Scientist: The binder covers a patch of loops and helix residues on a DUF1904 domain-containing protein, where charged side chains mix with nonpolar ones.

The target sequence is MPIIKFSGLEKEQVNQFSKNIQTIAELVKADPKNIFVIWENSEVFVTEPSTKPIYVTVEWMARPDKEQLLADFIVDYFKDYSQKVWVFFTDVNSKLYAHRKKLG

The starting design, an 82-residue minibinder, is SPPLTPEQRELVARLRALVGATNFRIAREYGEDADPFVDGLLEEARRRGIVREGSPAEPFVRNVLRDLSYDALKEIRAAKAQ

The predicted pose of the binder on its target:
Amino acid sequence: MPIIKFSGLEKEQVNQFSKNIQTIAELVKADPKNIFVIWENSEVFVTEPSTKPIYVTVEWMARPDKEQLLADFIVDYFKDYSQKVWVFFTDVNSKLYAHRKKLG
Amino acid sequence: SPPLTPEQRELVARLRALVGATNFRIAREYGEDADPFVDGLLEEARRRGIVREGSPAEPFVRNVLRDLSYDALKEIRAAKAQ
Repeated sequence: MPIIKFSGLEKEQVNQFSKNIQTIAELVKADPKNIFVIWENSEVFVTEPSTKPIYVTVEWMARPDKEQLLADFIVDYFKDYSQKVWVFFTDVNSKLYAHRKKLG
Repeated sequence: SPPLTPEQRELVARLRALVGATNFRIAREYGEDADPFVDGLLEEARRRGIVREGSPAEPFVRNVLRDLSYDALKEIRAAKAQ
């Protein structure tokens, strides 16, 4: 259940990325129905704007052995656009409420 | 990721056996959505004494069960298609 949020991109760039949900599900052994790709309509300001920085946050039930796999996939996808892709993981174990119950 | 210790390998073996013995029952009781299904497997692991609630091993156990659940749910769906 990764929730993947992007700042510093256009909506269409994130929409195109979302076409990879099935590939991501296989990569991290997740149900593709439970993967969210979110465009945050926000800008990333840095000292070197020519790097076209992308700020990525991933909220999930902790998969520490899968972090590098997902981060590398995201960095690789945007490698021809951005020189500064930062990916941040947040564990949401025991913080998800769905199906009328606490999950994780 | 670092290689598993012998203790972790034994734990994985116990969890694999648990999933093989219980996956259809856990799916019937908790459903086939990944998060409730994994929670069901974890509760079963606690009942069998494989892990204690709140122990330092519990995050590792949950992560292993999530990996195993991916394949277990495919098996259940394949069996229902027959």

Colleague: All the structures and outcomes here are a model's predictions, with no experiment behind them.

Scientist: In binder helix 3, R66 lies against target M61 and R63, close to the latter's positive charge. What does R66->Y do?

Colleague: By the model, the candidate is about as likely to bind as the starting design, which remains the current lead. Tyrosine touches the same two residues without the like-charge pairing, but that relief apparently counts for little here.

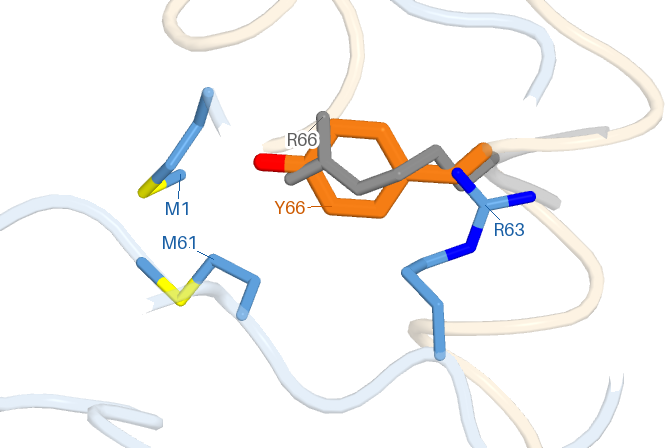
Binder R66->Y, with the old side chain gray, the new one orange, and target M1, M61 and R63 blue. Dashes in these pictures mark polar contacts in a single prediction; the text counts only contacts that most of the models share.

Scientist: Binder N63 hydrogen-bonds to target R63 and D65. What about N63->D?

Colleague: Binding becomes far less likely, and the model cannot place the binder reliably. Aspartate lacks the amide's hydrogen-bond donor, and its charge probably repels target D65.

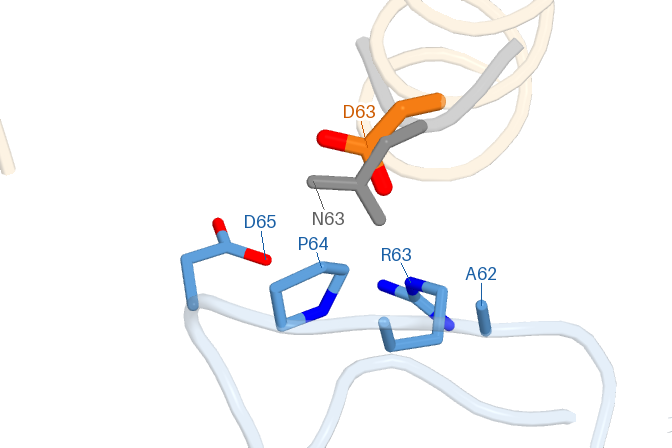
Binder N63->D beside target R63 and D65.

Scientist: Binder D67 touches target K29 and forms salt bridges with target R63 and K66, although target D65 is close. How does D67->S fare?

Colleague: It is far less likely to bind, by the model, and no dependable complex emerges. Short, neutral serine presumably cannot replace those salt bridges.

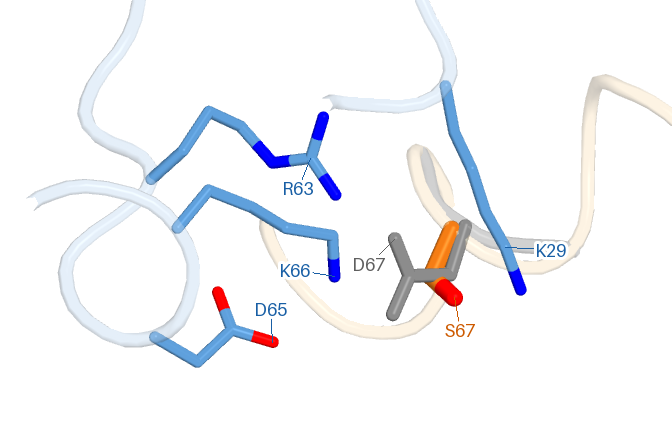
Binder D67->S overlaid on the earlier pose, with target K29, R63 and K66.

Scientist: In binder helix 2, P36 rests on target H99 and L103. What happens with P36->Q?

Colleague: The model finds this candidate more likely to bind, so it becomes the current lead. Glutamine keeps the contact with target H99, though not L103. Nearby, binder D33 gains a hydrogen bond to target N34, and binder A34 meets target D31. Replacing rigid proline may let this stretch settle differently, but those gains also appear with R66->Y, so they don't fully explain the result.

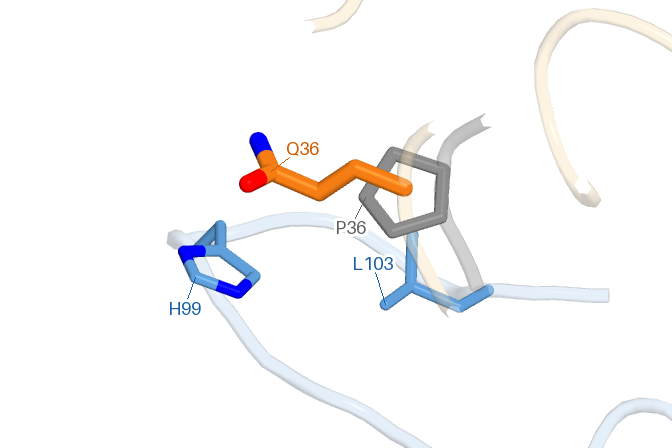
Binder P36->Q beside target H99 and L103.

Scientist: Back in helix 3, binder Y70 leans on target K29. And Y70->A?

Colleague: Predicted binding is far less likely, with the binder's position left uncertain. The ring probably covers the lysine's hydrocarbon stem in a way that a methyl group cannot.

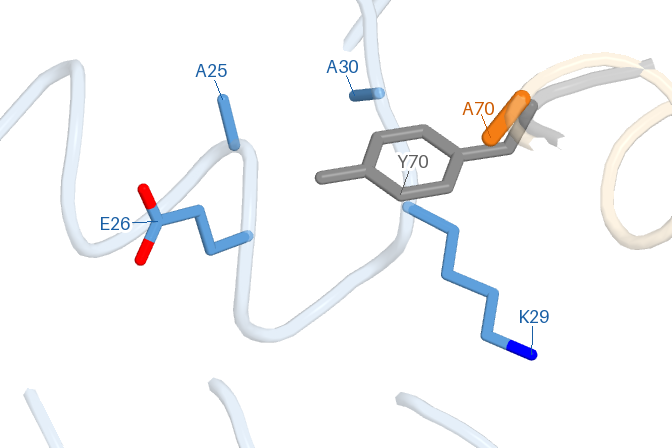
Binder Y70->A overlaid on the earlier pose, with target K29 and A30.

Scientist: Suppose N63->I comes with R77->Y. Binder N63 bonds to target R63 and D65, while R77, farther along helix 3, has no consistent partner in the current lead.

Colleague: The pair is far less likely to bind, by the model, and yields no trustworthy arrangement. Isoleucine cannot make asparagine's side-chain hydrogen bonds, a plausible cause, though the two mutations aren't separated.

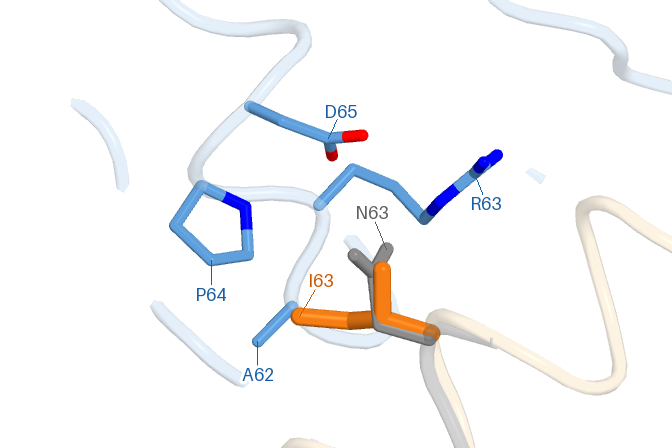
Binder N63->I overlaid on the earlier pose, with target R63 and D65.

Scientist: What if D67->W puts a large ring where the binder pairs with target R63 and K66?

Colleague: The model rates binding far less likely and finds no convincing fit. Tryptophan removes the negative charge and may also crowd the site.

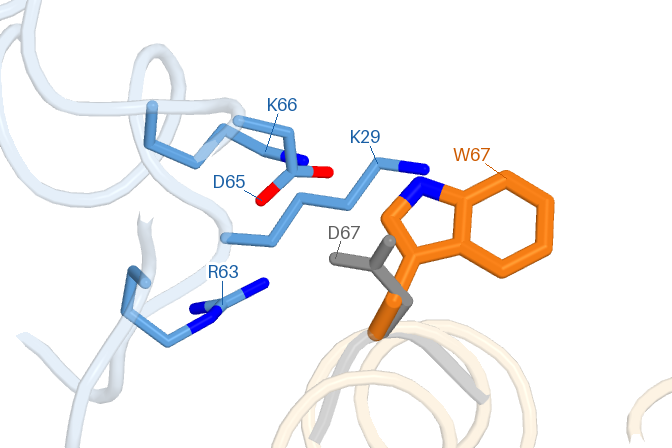
Binder D67->W overlaid on the earlier pose, with target K29, R63 and K66.

Scientist: That same binder aspartate also touches target K29. How about the smaller nonpolar side chain of D67->I?

Colleague: This too is far less likely to bind, by the model, with no settled placement. Any packing that isoleucine offers seems a poor exchange for charge pairing.

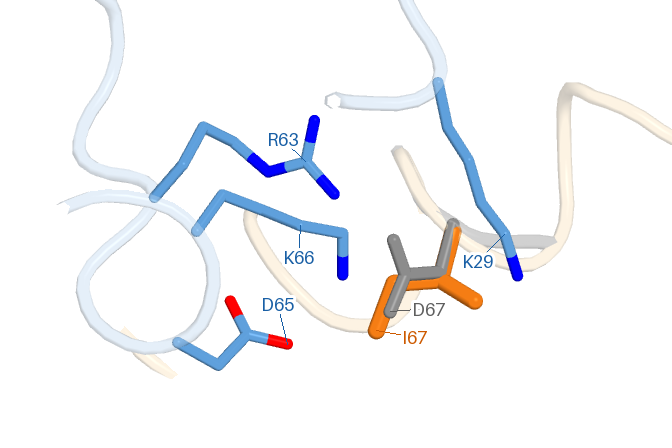
Binder D67->I overlaid on the earlier pose, with target K29, R63 and K66.

Scientist: Binder Q36 sits against target H99. What does Q36->S give?

Colleague: A candidate the model considers less likely to bind. Serine only grazes target H99 and L103, and binder R62 loses its hydrogen bond to target S94. Serine is probably too short to span the gap.

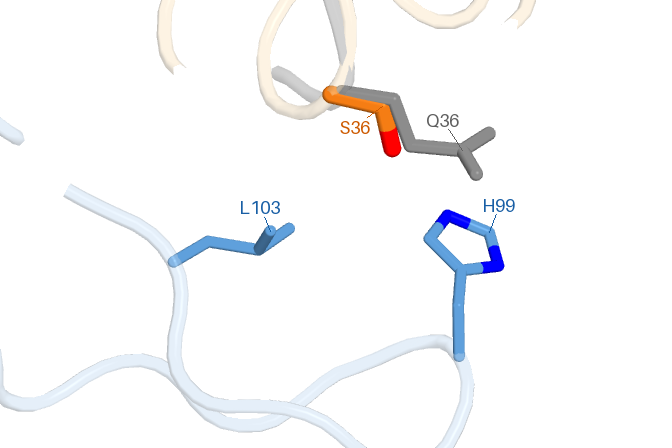
Binder Q36->S beside target H99 and L103.

Scientist: And D67->Y, placing a hydroxyl-bearing ring where the binder forms salt bridges to target R63 and K66?

Colleague: Binding is far less likely in the prediction, which leaves the complex unresolved. A neutral hydroxyl apparently cannot stand in for a compact carboxylate among these positive groups.

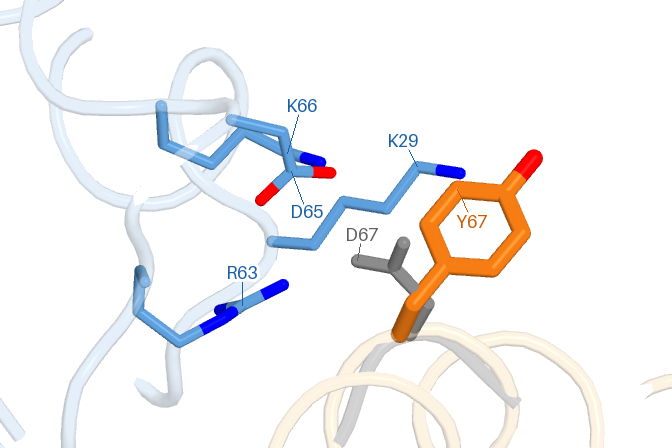
Binder D67->Y overlaid on the earlier pose, with target K29, R63 and K66.

Scientist: Take R62->V with R66->E, both in helix 3. Binder R62 touches target N93 and hydrogen-bonds to target S94 and the G104 backbone; binder R66 lies on target M61 and R63.

Colleague: Together they make binding less likely, by the model. Valine has no lasting contact, and glutamate keeps only target R63. Binder D71 gains a salt bridge to target K29, but the lost packing and hydrogen bonds probably outweigh it. Neither mutation can be blamed alone.

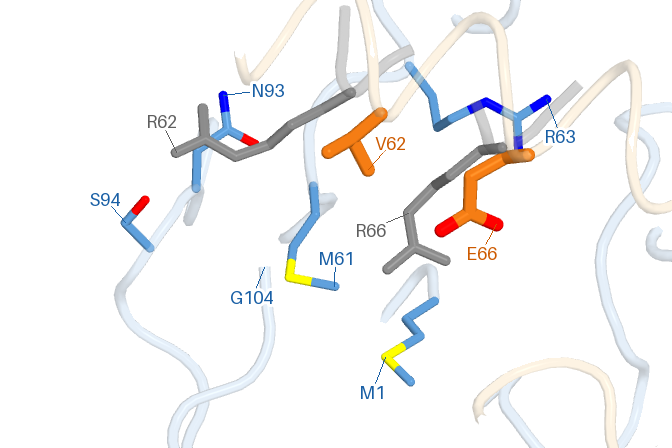
Binder R62->V and R66->E with target M61, R63, N93, S94 and G104.

Scientist: What about V19->A with R66->Y? Binder V19, in helix 1, has no regular contact with the target, while binder R66 still meets target M61 and R63.

Colleague: This candidate is more likely to bind, by the model, and both mutations pass into the current lead. Alanine makes no stable target contact either, while tyrosine touches target M1 as well as M61 and R63. The backbone of binder A34 also gains a hydrogen bond to target D31. The ring may suit the two methionines, and alanine may adjust how the helices sit. Since R66->Y alone makes no clear difference in the starting design, the credit stays with the pair.

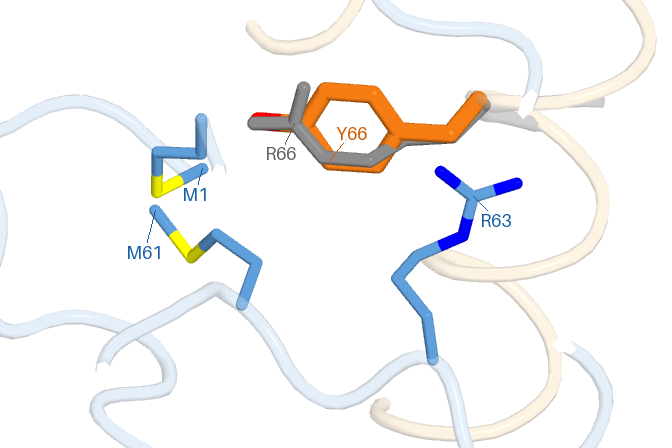
Binder R66->Y beside target M1, M61 and R63.

Scientist: Binder A34, at the start of helix 2, now touches target D31 and bonds to it through the backbone. What follows from A34->M?

Colleague: The model makes it more likely to bind, and it becomes the current lead. Methionine preserves both interactions and also reaches target A30. Its long, flexible side chain probably helps by covering that small nonpolar spot.

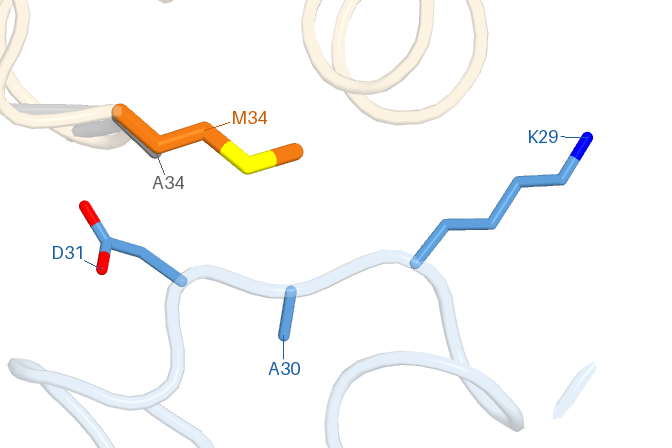
Binder A34->M beside target A30 and D31.

Scientist: With binder M34 lying across target A30 and D31, what does M34->T do?

Colleague: It leaves the design far less likely to bind, by the model. The interactions with target D31 survive, but the A30 contact goes. Shorter reach probably matters, and threonine's branching near the backbone may also suit the helix poorly.

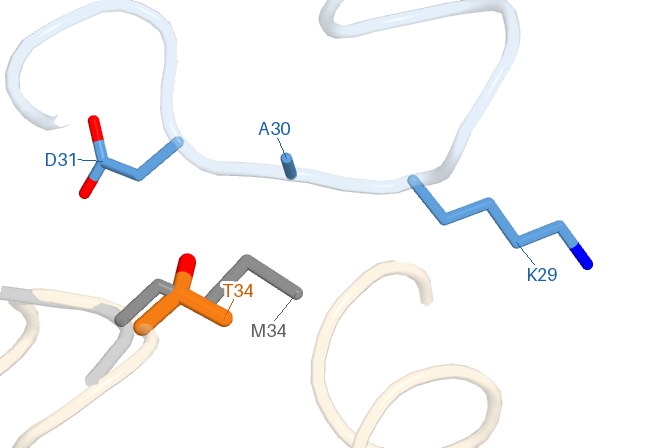
Binder M34->T beside target A30 and D31.

Scientist: Consider Q36->Y with D39->Q, in helix 2. In the current lead, binder Q36 hydrogen-bonds to target H99, and binder D39 has a salt bridge to target K101 and a hydrogen bond to the G104 backbone. Both touch target L103.

Colleague: The modelled likelihood of binding is about the same, so the current lead stays. Tyrosine leaves target H99, bonds to the A98 backbone and rests against A98, K101 and L103. Binder Q39 keeps target L103 and G104 but lacks the salt bridge. Gains and losses may roughly cancel.

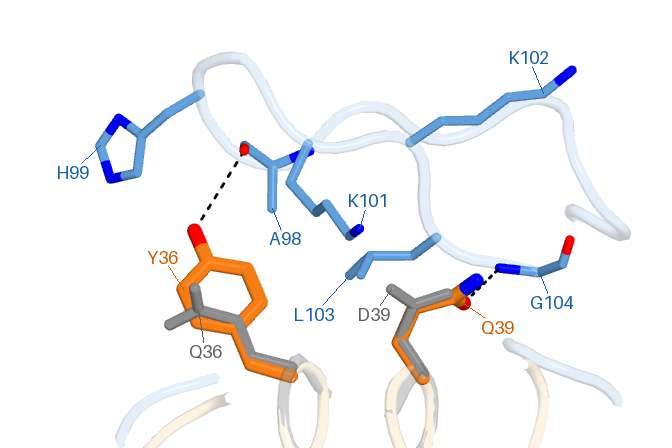
Binder Q36->Y and D39->Q with target A98, H99, K101, L103 and G104.

Scientist: Binder D39 and E43, a helical turn apart, both form salt bridges with target K101. What of D39->M plus E43->Q?

Colleague: That combination is less likely to bind, according to the model. Methionine retains only target L103, glutamine finds no regular partner, and binder R62 loses its hydrogen bonds to target N93 and S94. Removing both acids near the lysine probably contributes, though each mutation's share is unknown.

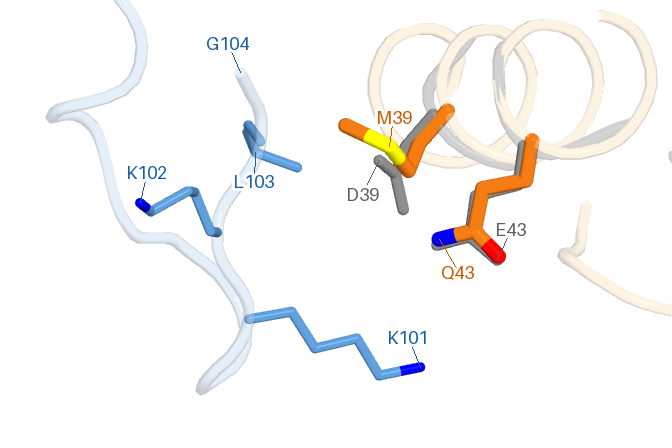
Binder D39->M and E43->Q with target K101, L103 and G104.

Scientist: How does M34->E fare alongside N63->S? Binder M34 covers target A30 and D31, and binder N63 bonds to target R63 and D65.

Colleague: By the model, it is far less likely to bind. Yet glutamate still touches target A30 and D31, and serine keeps both of asparagine's hydrogen-bond partners. The new negative charge beside target D31 is a plausible cost, but the shorter serine could matter too. Keeping the same neighbors doesn't guarantee suitable chemistry.

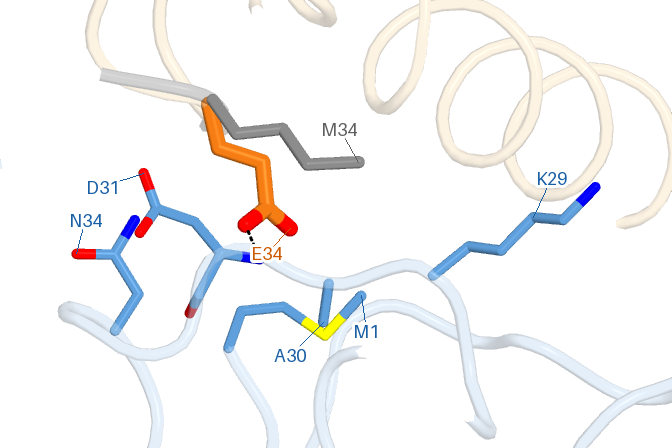
Binder M34->E beside target A30, D31 and N34.

Scientist: And M34->H alone, at that binder position over target A30 and D31?

Colleague: Binding is predicted to be less likely. Histidine holds on to target D31 but misses A30, as threonine does, which suggests that methionine's nonpolar reach is useful.

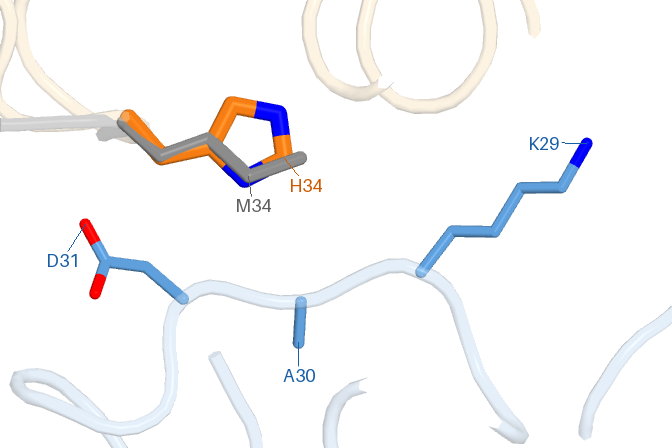
Binder M34->H beside target A30 and D31.

Scientist: What if N63->Y replaces the binder amide that links target R63 and D65?

Colleague: The model judges it far less likely to bind and gives no reliable binding geometry. Tyrosine can form hydrogen bonds, but its bulky ring probably puts the hydroxyl in the wrong place.

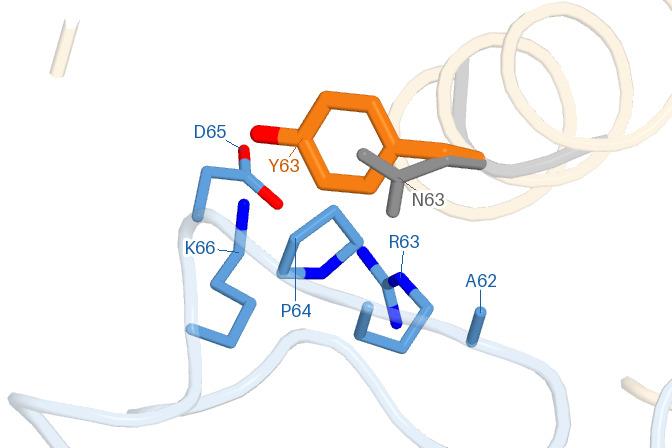
Binder N63->Y overlaid on the earlier pose, with target R63, D65 and K66.

Scientist: Where does that leave the design?

Colleague: The best overall carries V19->A, A34->M, P36->Q and R66->Y. By the model, it is far more likely to bind than the start, and its interface is predicted with confidence.

Its sequence is SPPLTPEQRELVARLRALAGATNFRIAREYGEDMDQFVDGLLEEARRRGIVREGSPAEPFVRNVLYDLSYDALKEIRAAKAQ

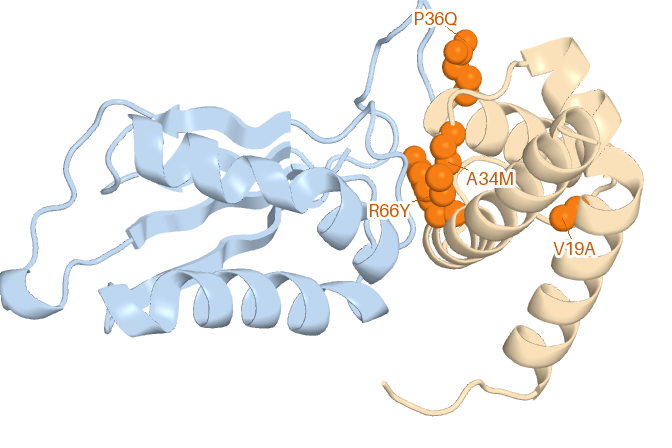
The whole final complex, with the target pale blue, the binder pale orange and side chains that differ from the start as orange spheres.

Scientist: So what does this target want from a binder?

Colleague: On binder helix 3, the predictions favor a compact amide at 63 to link target R63 and D65, aspartate at 67 to pair with target R63 and K66, and an aromatic ring at 70 against target K29. The best design also has arginine at 62 reaching target N93 and S94, and tyrosine at 66 against target M1 and M61, though their individual benefits are unproven, as is that of alanine at 19.

On binder helix 2, they favor a long, nonpolar methionine at 34 over target A30 and D31, and glutamine at 36 reaching target H99. Keeping an acid at 39 or 43 near target K101 also looks useful.

They argue against neutral replacements for binder D67, an acid or bulky ring at 63, trimming 70 to alanine or 36 to serine, and polar replacements for binder M34.